# Side-chain replacements in a minibinder for Extensin

Our target is Extensin, from the Rhizobium/Agrobacterium group.

Target sequence: MKRLLRLLVIMAITGAVIFGWRWYTYVTNTETPYQEVGIDINSRMPGPLNRWGCDRLHATFANMLPPYGCQSVTDARQWR

Starting binder: NPVIIIIIIIIHIPLSAVVAVVALGSPRERRRAIEEAAERGRREIERARRRASSPRERALVEIASDFHHLFMSLLLLDVEEEEEEERRRRRQ

This is the structural model for those sequences.
């Protein structure tokens, strides 16, 4: 009923906050593009968010190979 | 697979709190059940921390810990608001 709807909203907000924060800190990090959990989150993001994240990582790590989720379909050595 | 175990912990811990909130009619009963679920969840997360052997596993345990803490805090806040509302009605 209304109580169940409120619980679902709380769970959705919690998930969005936790995973959104982890994603944001990963794609804006300056240490390495090869963080396993960050790669997992970014590779599963919807197209617009995935592209933004990969663009941020590419700008930060221009001389490094793209991580999974940011690799070109035609050439894994190129950024998407 | 340690990743599956961690996912089960993330699902199992909040499930008991959700059932209690849906099933129990009294705000005091719901509050007690949420506090008990929070304590159980803290123990399971600590146990998982001691088991985590790789950087990936440690990162996933910390995500579960953050999720658990925030979710239980929001549930308690929701119940506290209901208790306060009930107190106001009784004064009228």

Every structure and outcome you will meet here is computed, and none is measured.

## 1. I63→L/F67→V

We begin in the binder's third helix, where I63 rests against target F19 and R22, and F67 covers target T14 and G15. Our calculations indicate that these replacements disfavor complex formation, so the starting design remains the incumbent.

L63 keeps R22 but loses F19, and V67 meets target I18 instead. Glycine leaves room on a helix surface, and a ring probably fills the space over G15 better than valine, though either replacement could be responsible.

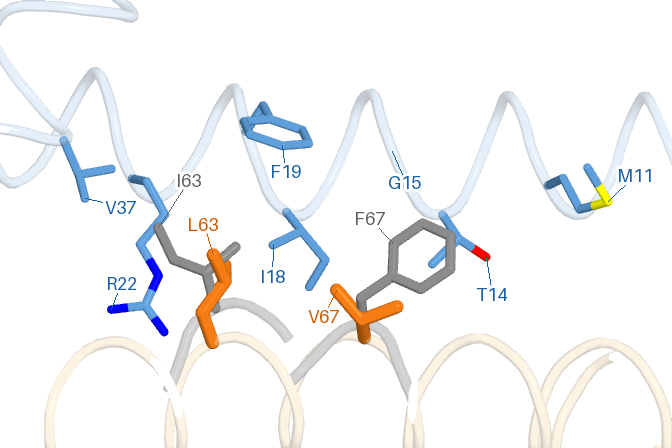
I63→L/F67→V near target T14, G15, I18, F19 and R22, with old side chains gray, new ones orange and target residues blue. Dashes in these pictures mark polar contacts in a single prediction; the text follows the consensus of the predictions, so the two can differ.

## 2. R56→Q/F71→G

Binder R56 lies against target E36 and forms a salt bridge with target D40, while binder F71 touches target I10 and M11. Predicted affinity after these replacements is sharply reduced.

The model can no longer place the binder reliably. Glutamine gives up the charge, and glycine removes a large hydrophobic side chain while tending to loosen a helix. We cannot separate those costs.

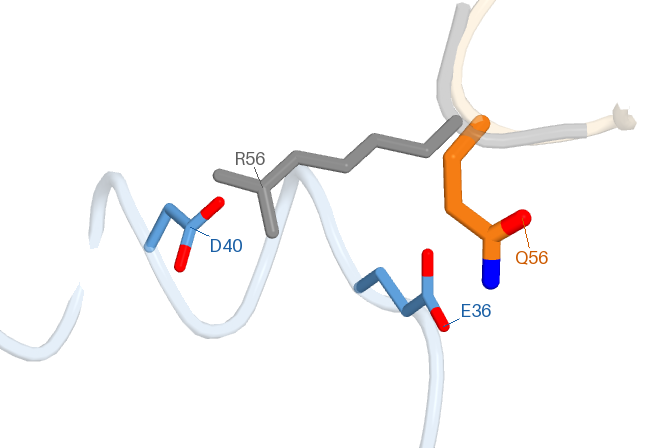
R56→Q near target E36 and D40, with the variant laid onto the earlier design's pose.

## 3. P14→F/V22→H

Over in the binder's first helix, P14 grazes target M11, and V22 brushes target R3, L4 and L7. In our screen, this variant is predicted to leave binding about unchanged, and we keep the incumbent.

F14 settles against target L8 and M11, while H22 finds no lasting partner. A gain may offset a loss, or both may matter little.

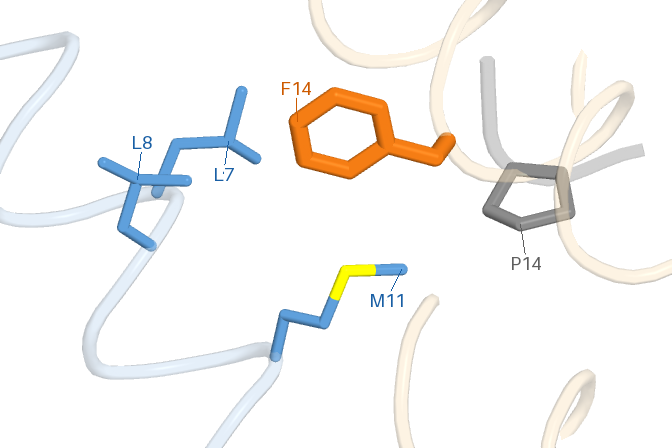
P14→F beside target L7, L8 and M11.

## 4. R47→E/I63→M

R47, in the binder's second helix, has no persistent contact with the target, while binder I63 touches target F19 and R22. Here's my read of the prediction: probably no real difference, so neither replacement carries forward.

E47 also stays clear, and M63 keeps isoleucine's partners, so methionine appears to be a workable fit. Binder D66 loses its salt bridge to target R22, with no evident net cost.

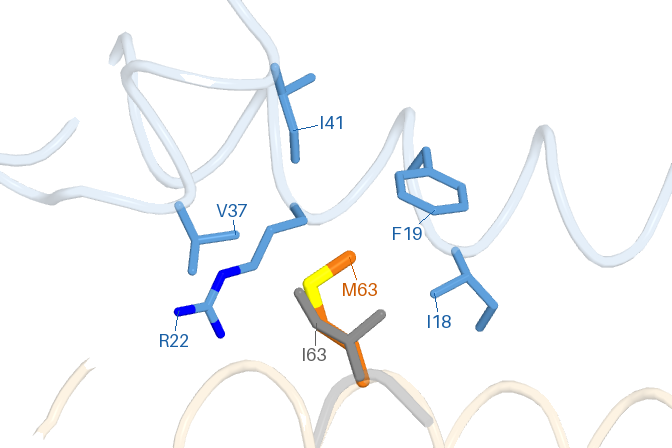
I63→M among target I18, F19, R22, V37 and I41.

## 5. F67→M/F71→I

These binder rings sit a helical turn apart, F67 over target T14 and G15, and F71 over target I10 and M11. Our calculations indicate that replacing them this way strongly disfavors complex formation.

No dependable bound arrangement emerges. Both newcomers are hydrophobic, so I infer that size and shape matter here too, although we cannot say which ring is missed more.

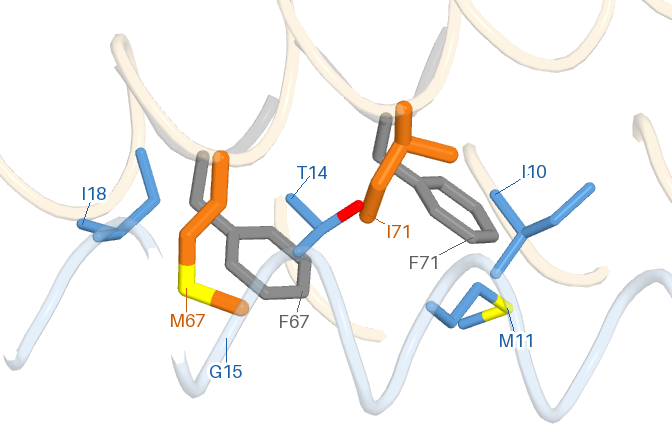
F67→M/F71→I with target I10, M11, T14, G15 and I18.

## 6. V22→I/D78→V

Binder V22 skims target R3, L4 and L7. Binder D78 touches target R6 and I10, forming a salt bridge with the arginine. Predicted affinity after these replacements is essentially unchanged, and the incumbent stays.

I22 sits more firmly against L4 and L7, while V78 gives up the bridge. Binder E82 gains one with target R3, which may compensate.

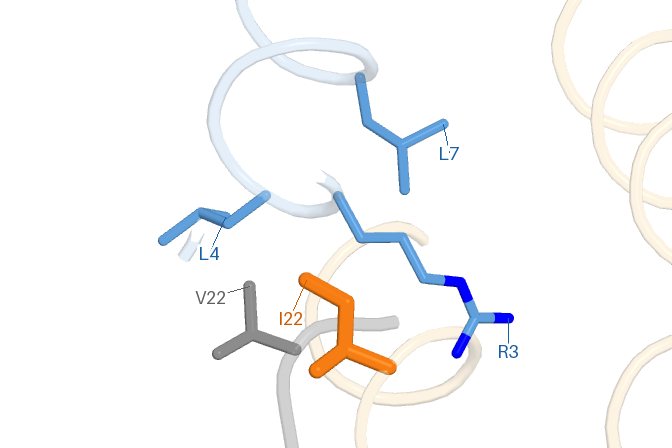
V22→I beside target R3, L4 and L7.

## 7. V19→A/I63→M

Binder V19 makes no regular contact with the target, and binder I63 still rests on target F19 and R22. In our screen, this variant is predicted to strengthen binding, and it becomes the incumbent.

M63 now reaches target I18 as well. Binder P14, L15 and F67 all close against target M11, although binder D66 loses its bridge to R22. A19 stays off the interface, but alanine suits helices and may let the binder settle differently. Remember that I63→M brought no gain alongside R47→E, so the credit belongs to this pair.

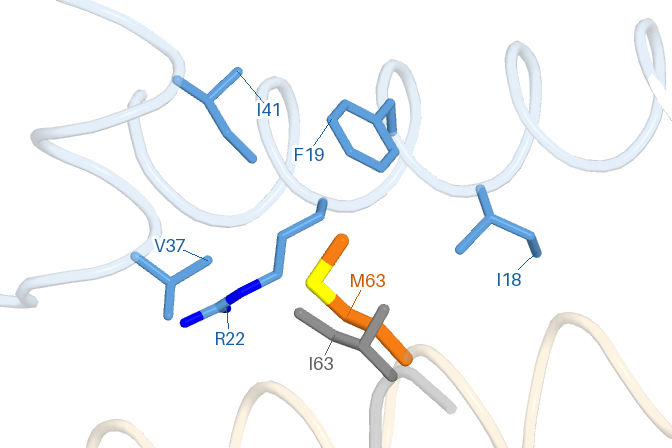
I63→M with target I18, F19, R22, V37 and I41.

## 8. V22→T/F71→K

In our new incumbent, binder V22 contacts target R3 and L4, and binder F71 spans target I10, M11 and T14. Here's my read of the prediction: probably a large loss in affinity.

The binder's placement becomes uncertain. I suspect the lysine, which would put a charge against a mostly nonpolar patch, but the threonine may contribute.

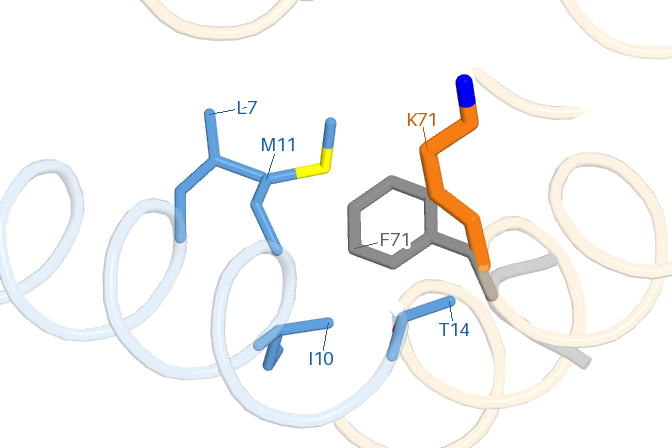
F71→K near target L7, I10, M11 and T14.

## 9. E82→D

Binder E82, far along the third helix, forms salt bridges with target R3 and R6. Our calculations indicate that aspartate here is neutral toward complex formation, so we retain glutamate.

D82 preserves both bridges. The arginines are long and flexible, and can presumably accommodate a shorter acid.

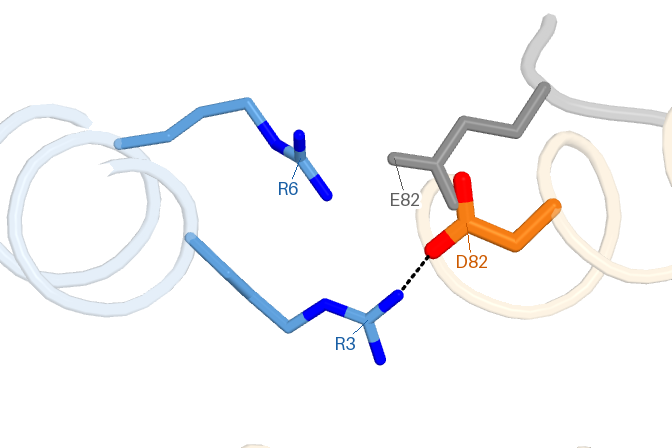
E82→D with target R3 and R6.

## 10. I11→T

Binder I11, in the first helix, has only a glancing contact with target M11. Predicted affinity after this replacement is reduced.

T11 loses that contact, binder P14 and L15 also leave M11, and binder M63 leaves target I18. New contacts elsewhere apparently do not compensate. Isoleucine may help position the first helix in a way that the smaller, polar threonine cannot.

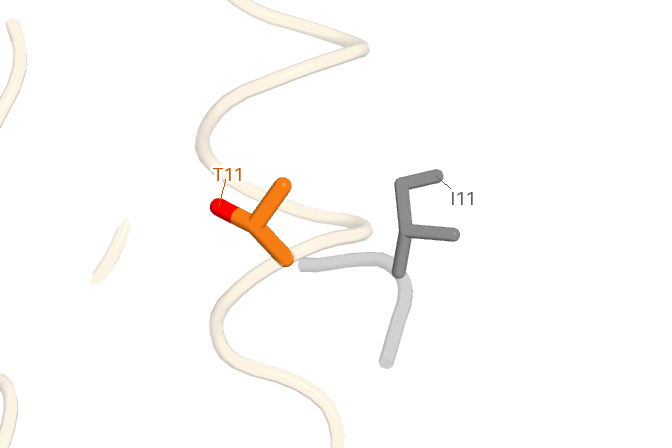
I11→T, with the old binder laid onto the new pose and no target residue close enough to draw.

## 11. D66→L

Binder D66, in the third helix, now does little more than brush target I18. In our screen, leucine here is predicted to weaken binding severely.

The model finds no trustworthy way to seat this variant. You might expect leucine to suit an isoleucine neighbor, and the contacts do not explain the result. Perhaps a polar residue at this edge helps define which face of the helix meets the target.

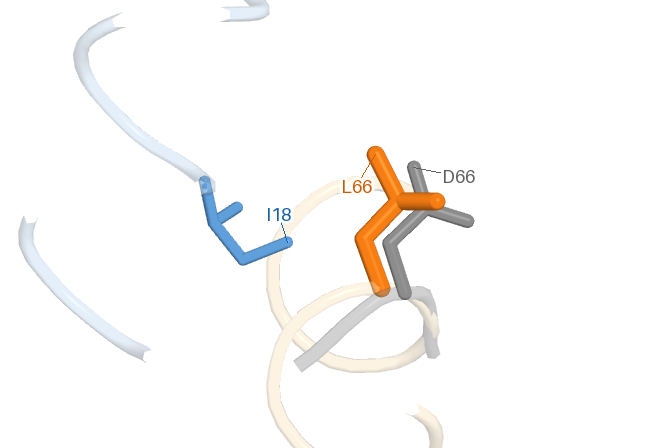
D66→L near target I18, with the variant laid onto the earlier design's pose.

## 12. L15→Y/E82→R

Binder L15 leans on target M11, while binder E82 pairs with target R3 and R6. Here's my read of the prediction: probably a major loss in affinity.

Y15 still touches M11, but R82 forfeits both salt bridges and brings positive charge close to R3. Binder V18 and V21 also lose target L7. Repulsion is a plausible cause, though the bulkier tyrosine could be shifting the first helix too.

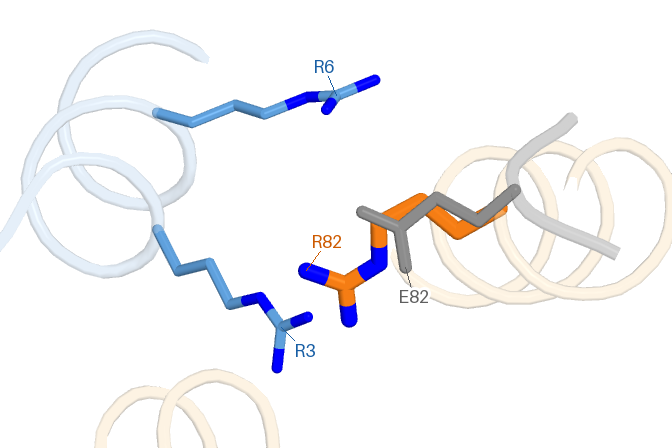
E82→R beside target R3 and R6.

## 13. F71→L

Now binder F71, which covers target I10, M11 and T14, changes on its own. Our calculations indicate that leucine is roughly neutral toward complex formation, and the incumbent keeps its phenylalanine.

L71 holds the same partners, although binder F67 loses M11 and binder L75 loses target L7. So a ring seems optional here, provided a hydrophobic side chain of suitable shape covers the patch.

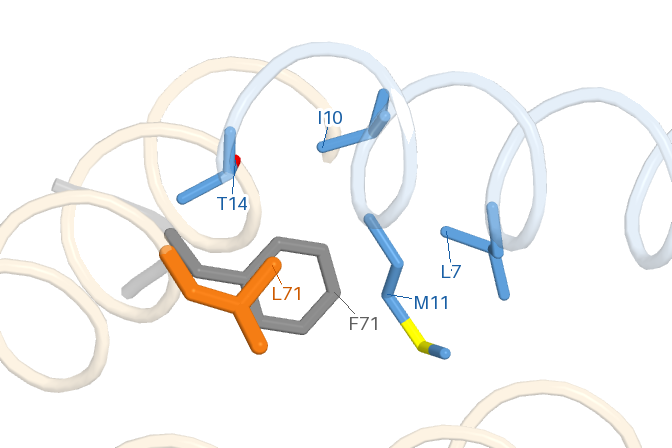
F71→L against target L7, I10, M11 and T14.

## 14. L15→A

Binder L15 is part of the nonpolar cluster around target M11. Predicted affinity after this replacement is reduced.

A15 no longer holds M11, and binder P14 and F67 lose it too, while binder L70 gains target V17 and I18. As with I11→T, I infer that trimming the first helix loosens the enclosure around that methionine.

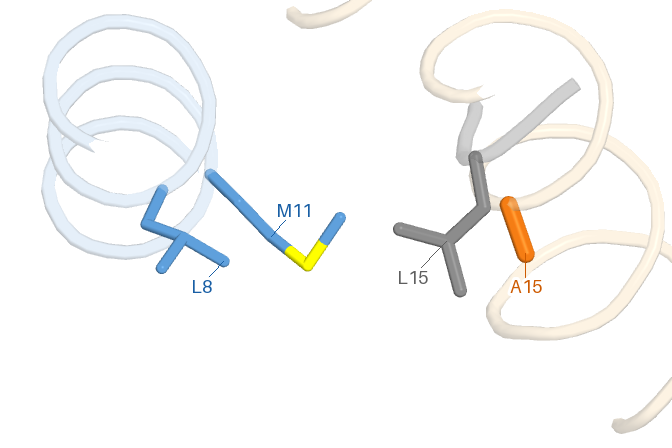
L15→A near target L8 and M11.

## 15. R30→W/F71→L

R30, in the binder's second helix, sits close to the like charge of target R3, and binder F71 covers target I10, M11 and T14. In our screen, this variant is predicted to weaken binding greatly.

W30 lies against R3, but L71 misses I10, and the first helix loses contacts with M11 and target L4. Since F71→L alone is tolerated, suspicion falls on tryptophan or on the combination. Its bulk may cost more than relieving the repulsion gains.

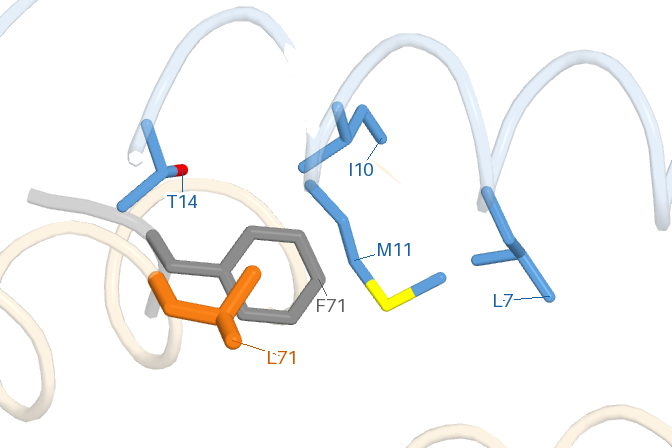
F71→L with target L7, I10, M11 and T14.

## 16. A59→E

Binder A59, in the third helix, lies just within reach of target R22 and V37. Here's my read of the prediction: probably a gain in affinity, and this variant takes over as the incumbent.

E59 fits against both and forms a salt bridge with R22. Glutamate probably suits the spot because its carbon chain supplies packing while its charged tip pairs with the arginine that binder D66 no longer bridges.

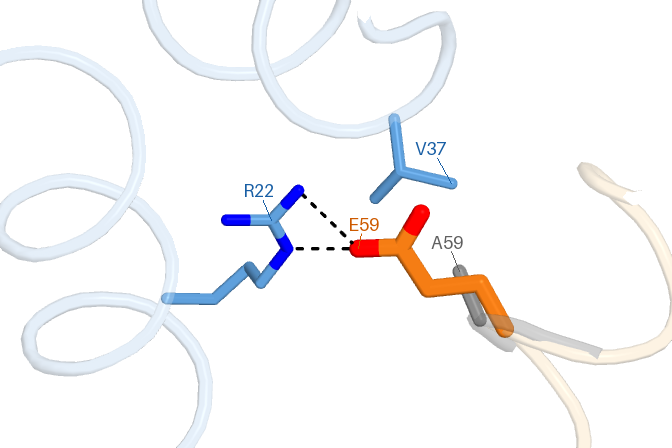
A59→E with target R22 and V37.

## 17. V18→A/V22→L

Back in the binder's first helix, V18 touches target L7, and V22 touches target R3 and L4. Our calculations indicate that these replacements disfavor complex formation.

L22 adds L7, but A18 only skims it, and binder P14 and L15 lose target M11. Moving bulk along this helix may tilt it away from the methionine.

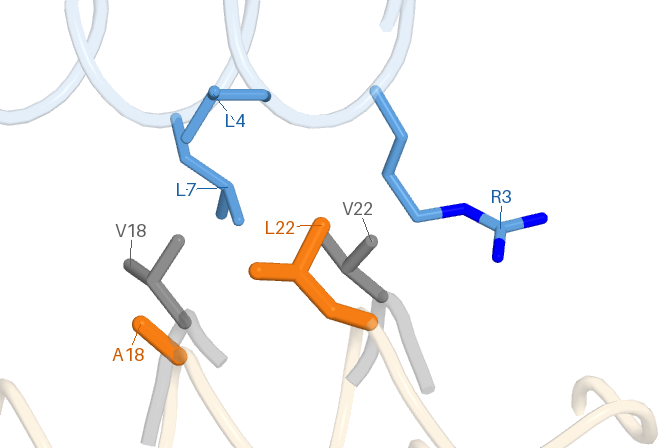
V18→A/V22→L beside target R3, L4 and L7.

## 18. V22→L/R47→E

Binder V22 rests against target R3 and L4, while binder R47 remains off the interface. Predicted affinity after these replacements is reduced.

L22 trades R3 for target L7, and E47 finds no partner. Binder L75 loses L7, and binder F67 loses target M11. Both variants carrying L22 fare worse and displace L75 from L7, which suggests crowding, though leucine is never tested alone here.

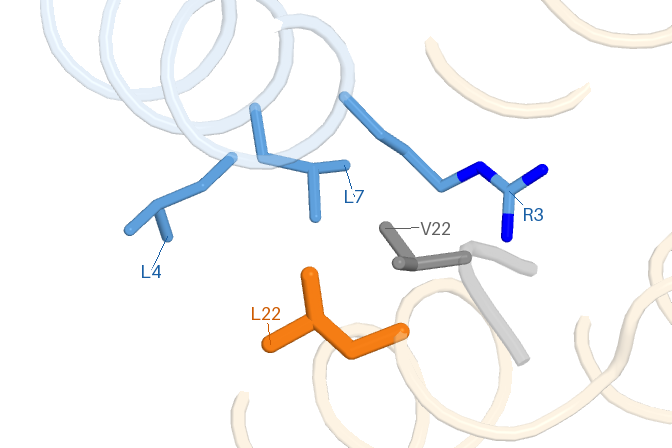
V22→L with target R3, L4 and L7.

## 19. R56→Y/D78→N

Binder R56 touches target E36 and bridges to target D40, while binder D78 bridges to target R6. In our screen, this variant is predicted to leave binding about unchanged, and the incumbent stands.

Y56 lies against E36 and target V37 and hydrogen-bonds to D40, perhaps making up for the lost charge. N78 keeps only light contacts, so that bridge again looks dispensable.

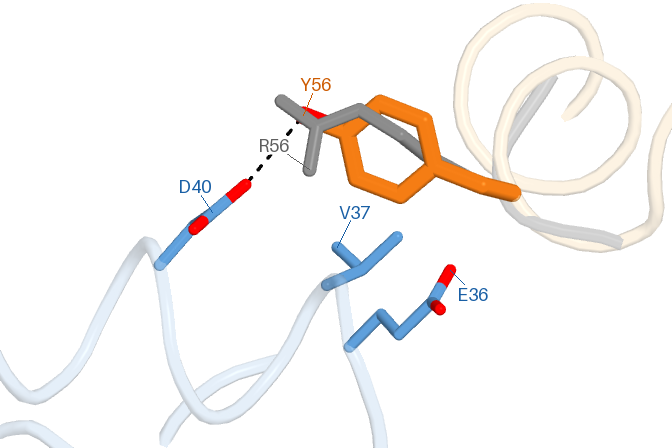
R56→Y with target E36, V37 and D40.

## What this target wants

Our best design carries V19→A/A59→E/I63→M and is predicted to bind far better than the starting design, with a confidently modelled interface.

Final binder: NPVIIIIIIIIHIPLSAVAAVVALGSPRERRRAIEEAAERGRREIERARRRASSPRERELVEMASDFHHLFMSLLLLDVEEEEEEERRRRRQ

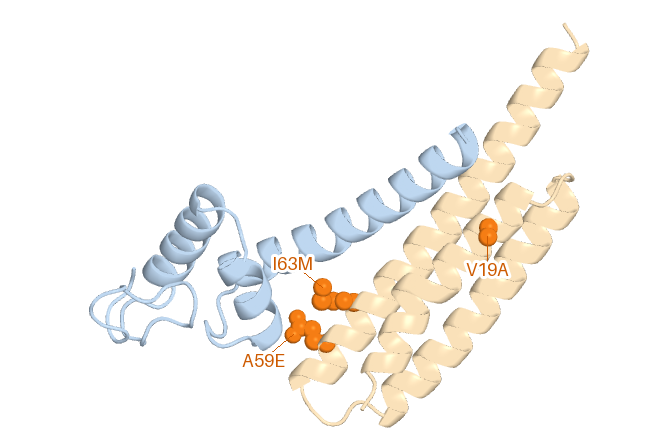
The final complex, with the target pale blue, the binder pale orange and side chains that differ from the start as orange spheres.

The predictions favor a hydrophobic stripe along the binder's third helix. That means methionine at 63 against target I18, F19 and R22, in the company of binder A19. It means phenylalanine at 67 over target M11, T14 and G15, and phenylalanine or leucine at 71 over target I10, M11 and T14. Binder L70, L74 and L75 continue the stripe. From the first helix, the predictions favor keeping I11 and L15 near target M11, and compact valines at 18 and 22 near target L7 and L4.

Around that core, they favor complementary charges: glutamate at binder position 59 for target R22, and either acid at 82 for target R3 and R6. Binder position 56 appears to accept arginine or tyrosine facing target D40, and the acid at 78 looks optional.

They argue against trimming binder I11 or L15, and against leucine at 66. On the weaker evidence of paired replacements, avoid valine or methionine at binder position 67; glycine, isoleucine or lysine at 71; arginine at 82; tryptophan at 30; and leucine at 22. Above all, the predictions favor preserving the packing around target M11, since new contacts elsewhere repeatedly fail to make up for loosening it.